Interviewer: How does a small protein grip a surface that mixes greasy side chains, charges and exposed backbone? That is the problem posed by this site on a PIN domain-containing protein from Gammaproteobacteria.

The target sequence is: MIIYFDASALIKSLIEEPGSISINNFLLEISRHEGTVIFATSAVTKAEIMAALSAIRRGRHLTQKRFENAVADFKIRWNAFFIPEVTSYLIDKAGEIGLNHKIKGCDAFQLASALEVETDIFISTDNDLNVAALEHGLFVWNPMTEPIPKIKDISTRAGILKK

The starting binder, an 81-residue minibinder, is: MRLKLVEQLVLRDEDGGYTIVVRILKHGDEYYVYANAQSDRLTARDIFGRAHPAEVRVPISRDDAPAVAREALAELLRARR

A model of the two together, with the target as the first chain:
């Protein structure tokens, strides 16, 4: 089972904010799953997370100590994620997505990266990105607005093929 | 191309302290080694584990992947002490 996080979802595992309880409970369910689990994200996710943490710190929604801990936790966890290699093909695919959907360039790159690994679930809080991901046939979960998906439902959707 | 698990090695400490997982992944024509030591007492923060950074995000050949995986396992076993 391949689980893709964009930056908007992944940050909820690093700090306490809306959606963090849902993300953390999902991760606990995954930890009890006996099947293989592979976490994936894009190359741009590092830059997006660091910028988001810095912005939250400047907005005074995060103490200096909690900010430092979140950065340190992210650096350790980053090495556990599969990151699809940034190739000309991947960049061109992101460009095509950006042409065809009302999303930002970094969001187009997130979707291109998720498609490149053929993720079983795409986890993001961005509504416009999630519409684009659904149109590309991904199983999408928004932890802000939707209940935690059951693991069996993820595996069943990944196995469904139509001729 | 779908990301594929080629091989997984799991070593559980009989004392129940840690589980070491080493994976050989394939994406397109490239191979990768990912290695983690995970605490048996899981919390949301522990689910990702402590990754071994042995050439993470650097593809390796199919022929080299088993040797890199064995080295990663050996290093995590020593660090576990």
């Amino acid at each position: 089972m391949i689980i893709y996080f964009d930056a908007s979802a992944l940050i909820k595992s690093l700090i306490e904010e809306p959606g963090s309880i849902s993300i953390n409970n999902f991760l606990l369910e995954i930890s009890r799953h006996e099947g293989t689990v592979i976490f994936a994200t894009s190359a741009v996710t590092k830059a997006e997370i660091m910028a988001a943490l810095s912005a939250i710190r400047r907005g005074r929604h995060l103490t200096q100590k909690r900010f430092e801990n979140a950065v340190a936790d992210f650096k350790i966890r980053w090495n556990a994620f599969f990151i699809p290699e940034v190739t000309s093909y991947l960049i061109d695919k992101a460009g095509e997505i950006g042409l065809n959907h009302k999303i930002k360039g970094c969001d187009a790159f997130q979707l291109a990266s998720a498609l490149e690994v053929e993720t079983d679930i795409f986890i993001s809080t961005d509504n416009d990105l999630n519409v684009a991901a659904l149109e590309h046939g991904l199983f999408v979960w928004n932890p802000m607005t939707e209940p935690i998906p059951k693991i069996k439902d993820i595996s069943t959707r990944a196995g469904i093929l139509k001729k | 191309m779908r990301l594929k698990l080629v091989e997984q090695l799991v070593l559980r400490d009989e004392d129940g302290g840690y589980t070491i997982v080493v994976r050989i992944l394939k994406h397109g024509d490239e191979y990768y080694v990912y290695a983690n030591a995970q605490s048996d007492r899981l919390t949301a923060r522990d689910i990702f584990g402590r990754a071994h950074p042995a050439e993470v995000r650097v593809p390796i050949s199919r022929d080299d992947a088993p040797a890199v995986a064995r080295e990663a396992l050996a290093e995590l076993l020593r660090a576990r002490r």

Designer: It has to bury the greasy parts while finding partners for the polar ones. All structures and binding changes here are computed predictions, with nothing measured at the bench. Each round makes substitutions in the binder and is compared with the parent, the best design so far.

Interviewer: The first round changes two loop residues, leucine 3 to valine and glycine 28 to arginine. What happens?

Designer: The modelled interaction gets stronger, and both are carried forward. Val3 keeps leucine's packing against the target's Ile38 and Phe82, and packs on Val117 in place of a backbone hydrogen bond. Gly28 had no steady partner, whereas Arg28 forms a salt bridge with the target's Glu116. That charge pair plausibly helps, but the two effects can't be separated.

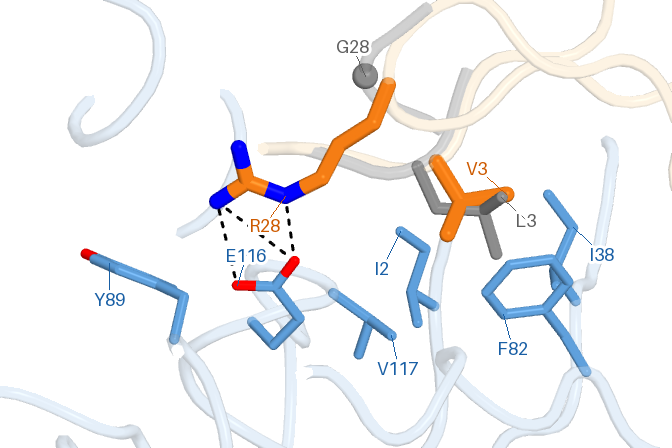
Leucine 3 to valine and glycine 28 to arginine near Ile38, Phe82, Glu116 and Val117, with old side chains gray, new ones orange and target residues blue. In every panel, a dashed line is a polar contact in that particular model; only those that persist from model to model count as bonds in the text.

Interviewer: What about arginine 23 to histidine in the second strand, with leucine 42 to isoleucine and proline 59 to aspartate in loops?

Designer: They weaken the modelled interaction, so the parent stays. No reliable binding arrangement emerges. Leu42 and Pro59 only graze the target, but Arg23 hydrogen bonds to the backbone of its Val37, which a shorter histidine may be unable to reach.

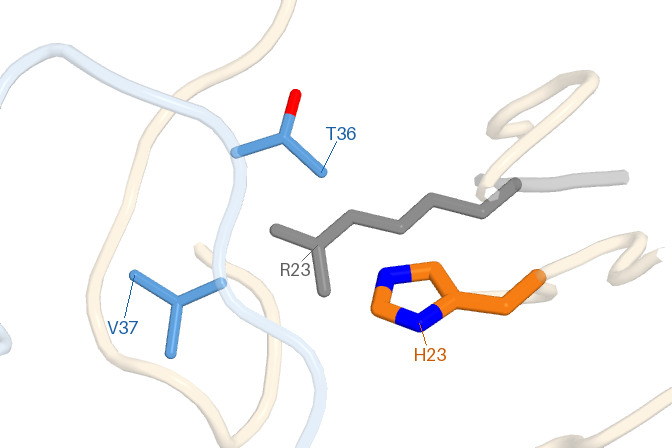
Arginine 23 to histidine, beside the target's Thr36 and Val37.

Interviewer: And histidine 27 to glutamate, alanine 44 to aspartate and arginine 57 to tyrosine?

Designer: The modelled interaction is far weaker, and the binder can't be placed with confidence. In the parent, His27 on the second strand touches the target's Phe82 and Glu116, so a glutamate there could be repelled. Also at stake are two loop contacts: Ala44 against the target's Asn24, and Arg57's hydrogen bond to the backbone of its Trp78.

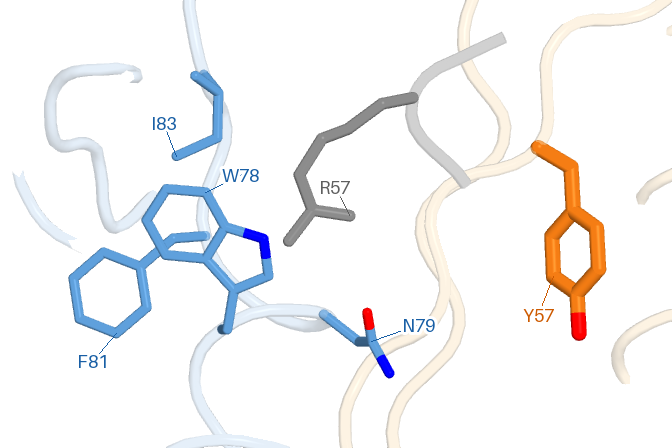
Arginine 57 to tyrosine, overlaid on the parent's pose, with the target's Trp78, Asn79, Phe81 and Ile83.

Interviewer: Suppose we take glutamine 8 to threonine in the first strand, and alanine 51 to valine in a loop?

Designer: That gives a weaker modelled interaction, and neither is kept. Gln8 only brushed the target's Thr36, while Ala51 nestled against its Asn79 and Ala80. Neither replacement holds a steady contact. Valine's branches may be too bulky for the alanine's spot.

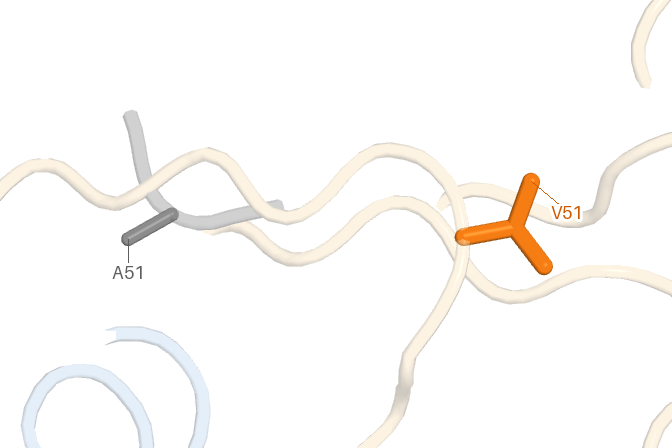
Alanine 51 to valine, with the parent overlaid on the new pose and no target residue near enough to draw.

Interviewer: How do leucine 42 to proline, histidine 52 to arginine and arginine 70 to glutamate fare?

Designer: The modelled interaction strengthens, making this the new parent. The contacts hardly explain why. Pro42 skims the target's Leu28 and Ser31 as leucine did, Arg52 gains only a faint touch on its Asn79, and position 70, in the binder's helix, has no steady partner either way.

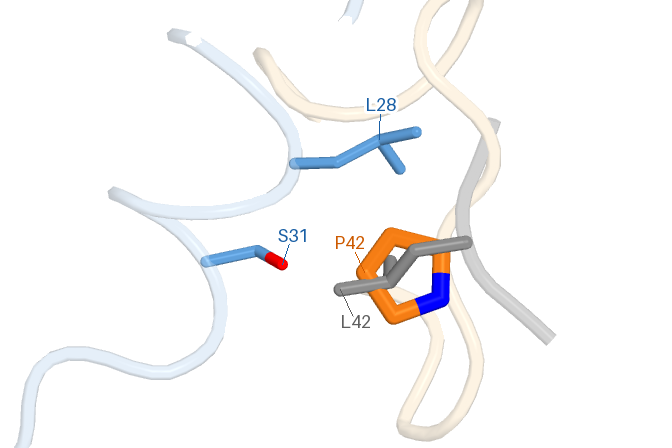
Leucine 42 to proline, beside the target's Leu28 and Ser31.

Interviewer: Next is leucine 25 to valine in the second strand, with arginine 28 to tryptophan.

Designer: Here the modelled interaction weakens sharply, and both are dropped. Trp28 still packs and hydrogen bonds with the target's Glu116, but a neutral ring can't form a salt bridge. Position 25 shifts from the target's Ile38 to Phe82, and the binder's Arg23 and Tyr34 lose their hydrogen bonds to target backbone. Either substitution could be responsible.

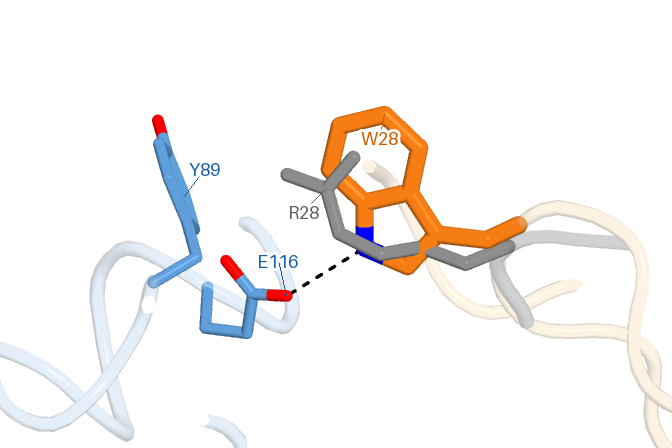
Arginine 28 to tryptophan, with the target's Tyr89 and Glu116.

Interviewer: What does leucine 5 to glycine do by itself?

Designer: It makes the modelled interaction much weaker and is discarded. Leu5, on the first strand, rests against the target's Thr36, and with glycine no dependable pose is found. Removing the side chain probably costs that packing, and may loosen the strand too.

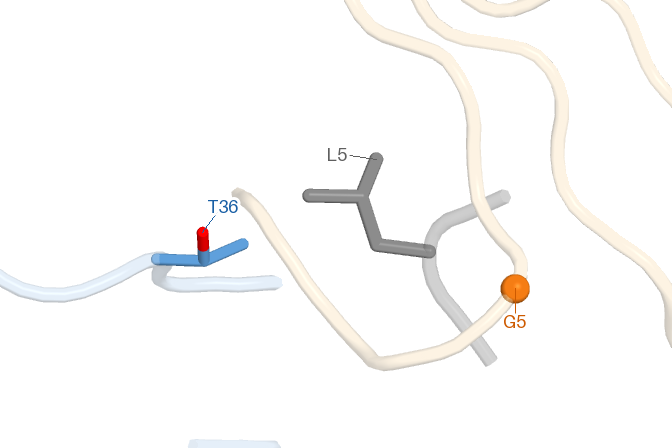
Leucine 5 to glycine, overlaid on the parent's pose, beside the target's Thr36.

Interviewer: And alanine 54 to tryptophan, in a loop?

Designer: The modelled interaction gets weaker, so alanine stays. It had no steady contact, and the large ring merely grazes the target's Asn79. Elsewhere, a backbone hydrogen bond that this parent makes between its Val3 and the target's Val117 disappears. The added bulk seems to find no pocket.

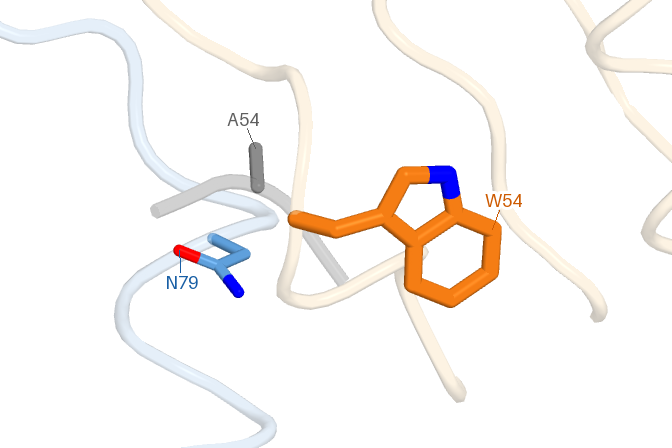
Alanine 54 to tryptophan, near the target's Asn79.

Interviewer: Take arginine 45 to tyrosine, proline 53 to leucine and arginine 57 to tryptophan, all in loops.

Designer: A far weaker modelled interaction results, and the parent stands. Tyr45 loses arginine's salt bridge to the target's Asp73, and Leu53 loses a light touch on Asn79. Trp57 packs on the target's Phe81 and Phe82 and bonds to the backbone of Asn79, but gives up arginine's bonds to the backbone of Trp78 and Phe81. The aromatic packing apparently doesn't repay the combined losses.

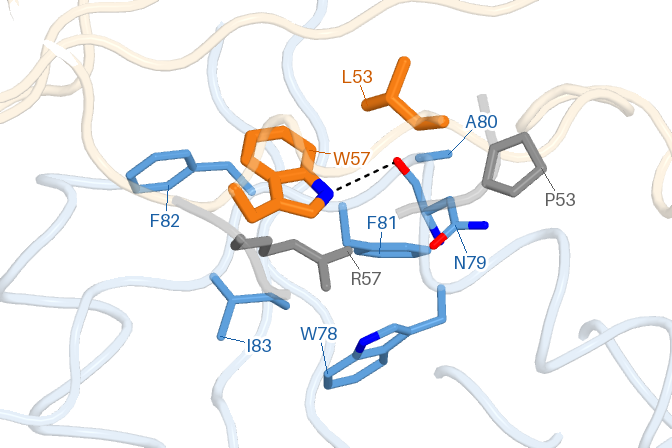
Arginine 57 to tryptophan and proline 53 to leucine, along the target's Trp78 to Ile83.

Interviewer: What of methionine 1 to alanine, phenylalanine 48 to histidine and arginine 57 to isoleucine?

Designer: The modelled interaction falls off steeply, so none is retained. Ala1 keeps its backbone bond to the target's Glu116 and adds one to Glu118. But Phe48 sat in a largely greasy patch formed by the target's Leu27, Phe39, Arg77 and Phe81, and the more polar histidine makes no steady contact. Nor does Ile57, whose side chain can't hydrogen bond. Those two are the likelier causes.

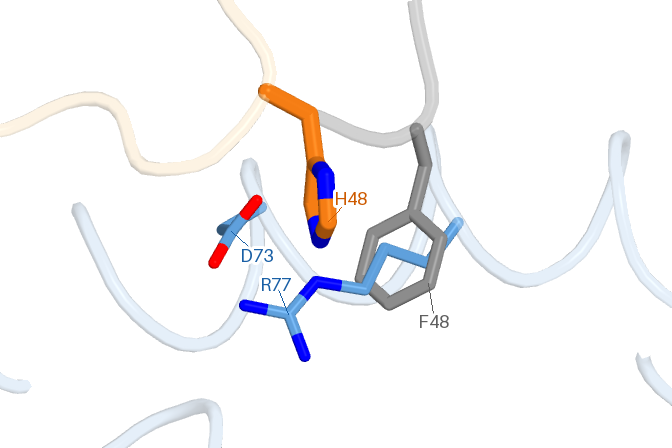
Phenylalanine 48 to histidine, with the parent overlaid on the new pose, near the target's Asp73 and Arg77.

Interviewer: How about arginine 52 to tyrosine alone?

Designer: Tyrosine leaves the modelled interaction weaker, so Arg52 remains. This loop position loses its faint touch on the target's Asn79, while the binder's Arg57 and Pro59 gain packing. Such small changes don't explain the result.

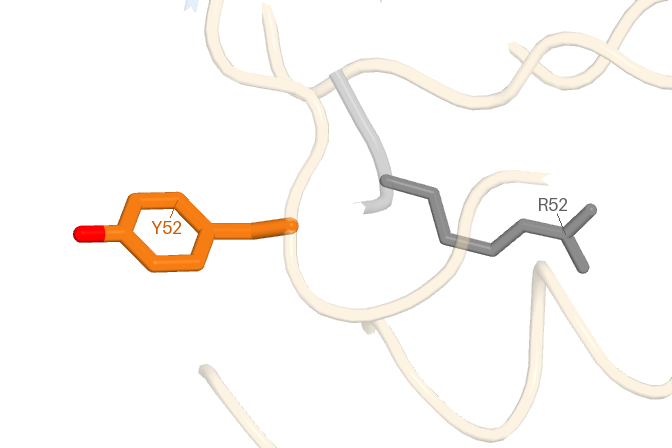
Arginine 52 to tyrosine, with no target residue within drawing range.

Interviewer: Now proline 42 to asparagine, arginine 45 to aspartate and arginine 57 to valine.

Designer: Together they weaken the modelled interaction and are set aside. Asn42 packs on the target's Leu28. Asp45 finds a salt bridge with its Arg77, but puts negative charge beside Asp73, arginine's former partner. Val57 forfeits the bonds to target backbone and only brushes Asn79. Repulsion and lost hydrogen bonds may both contribute.

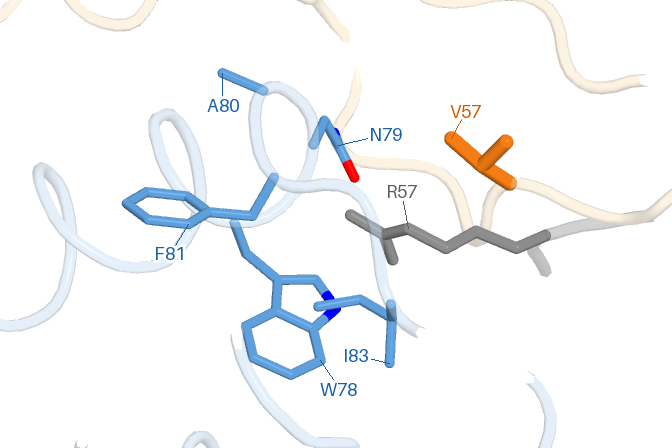
Arginine 57 to valine, with the target's Trp78, Asn79, Phe81 and Ile83.

Interviewer: And arginine 2 to tyrosine, valine 3 to isoleucine and leucine 5 to alanine?

Designer: The modelled interaction becomes much weaker, with no trustworthy pose, and the parent is unchanged. Arg2 forms a salt bridge with the target's Asp120, which tyrosine can't, and hydrogen bonds with Glu118. Val3 lies against the target's Phe82 and Val117. Ala5, like glycine earlier, probably offers Thr36 too little to pack against.

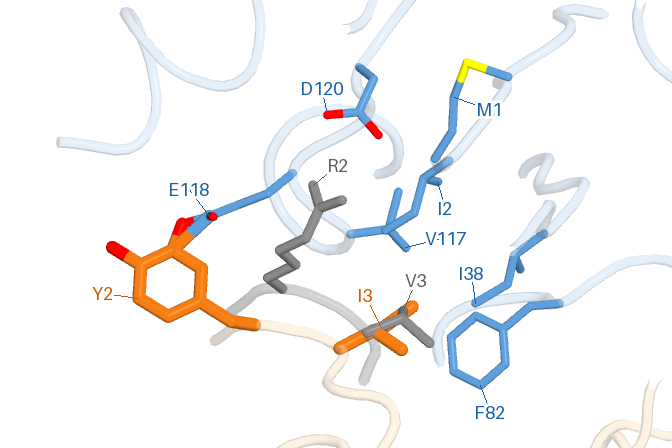
Arginine 2 to tyrosine and valine 3 to isoleucine, near the target's Ile2, Phe82, Val117, Glu118 and Asp120.

Interviewer: What follows from alanine 51 to proline?

Designer: A weaker modelled interaction, so Ala51 is kept. Proline leaves the target's Asn79 and Ala80 and just grazes Arg77. The binder shifts, and its Arg45 loses the salt bridge to Asp73. Together with the valine result, this suggests that the spot suits a small side chain.

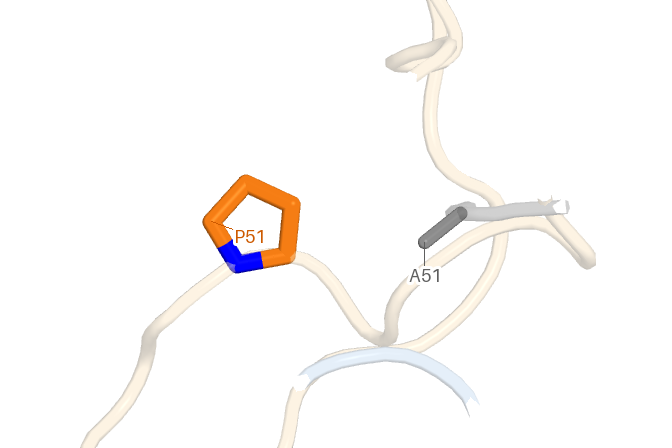
Alanine 51 to proline, with the parent overlaid on the new pose and no target residue close enough to show.

Interviewer: Consider valine 3 to tryptophan, arginine 50 to leucine and arginine 57 to tryptophan.

Designer: The modelled interaction is greatly weakened, and all three are dropped. No convincing pose remains to inspect. Tryptophan may crowd Val3's place by the target's Phe82 and Val117, while the loop substitutions remove the arginines that pack on its Ile76 and bond to its backbone at Trp78 and Phe81.

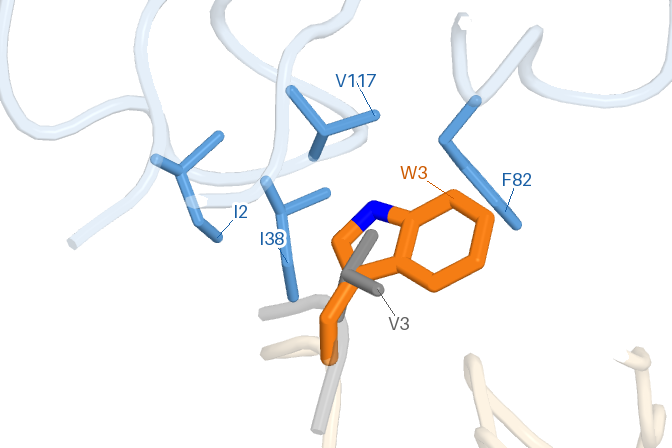
Valine 3 to tryptophan, overlaid on the parent's pose, among the target's Ile2, Ile38, Phe82 and Val117.

Interviewer: And methionine 1 to histidine, at the tip of the chain?

Designer: The modelled interaction gets stronger, and His1 is carried forward. It keeps the backbone bond to the target's Glu116 and adds one to Glu118. Alanine did that too, so the bond doesn't require histidine's ring. Farther off, the binder's Ala54 and Arg57 gain hydrogen bonds to Asn79, while Arg57 loses its bond to Trp78. The benefit may come from a subtle resettling of the interface.

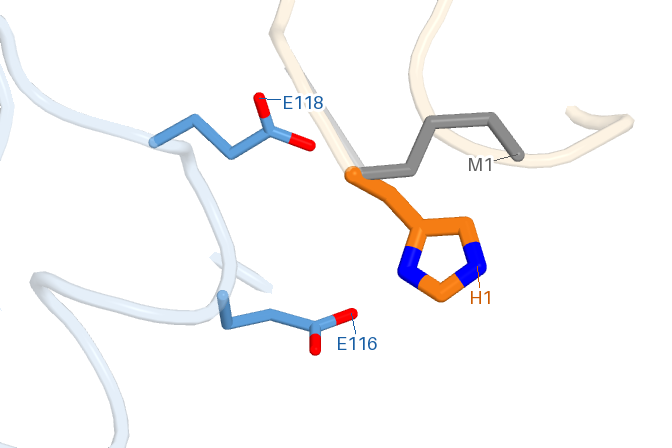
Methionine 1 to histidine, with the target's Glu116 and Glu118.

Interviewer: Which design comes out best overall?

Designer: That one, with a confidently predicted interface and a modelled interaction far stronger than at the start. It carries His1, Val3, Arg28, Pro42, Arg52 and Glu70.

Its sequence is: HRVKLVEQLVLRDEDGGYTIVVRILKHRDEYYVYANAQSDRPTARDIFGRARPAEVRVPISRDDAPAVAEEALAELLRARR

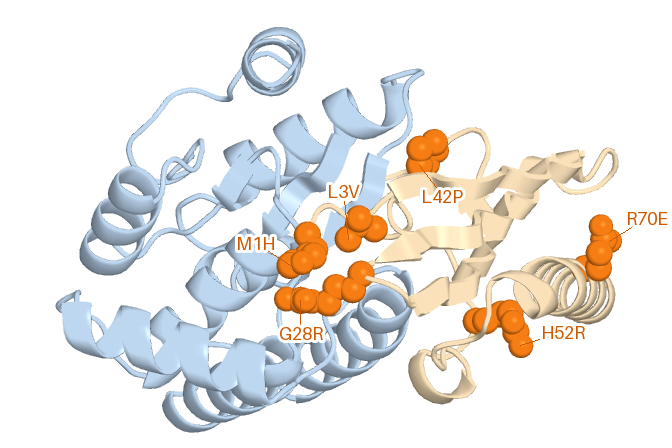
The final complex, with the target pale blue, the binder pale orange and side chains that differ from the start as orange spheres.

Interviewer: So what does this target want from a binder?

Designer: The predictions favor nonpolar packing flanked by matched charges. The binder's Val3 meets the target's Ile38, Phe82 and Val117, Leu5 covers Thr36, and Phe48 occupies the patch around Leu27, Phe39 and Phe81. Arginines at binder positions 2, 28 and 45 pair with the target's Asp120, Glu116 and Asp73. The binder's Arg23, His27, Tyr34 and Arg57 hydrogen bond to target backbone, as does its own backbone at His1 and Val3.

Single substitutions argue for keeping His1, Leu5, Ala51 and Arg52, and against great bulk at position 54. Combined rounds suggest, less firmly, avoiding a large ring at position 3, a polar residue at 48, acidic side chains facing the target's acids, and any replacement of Arg57.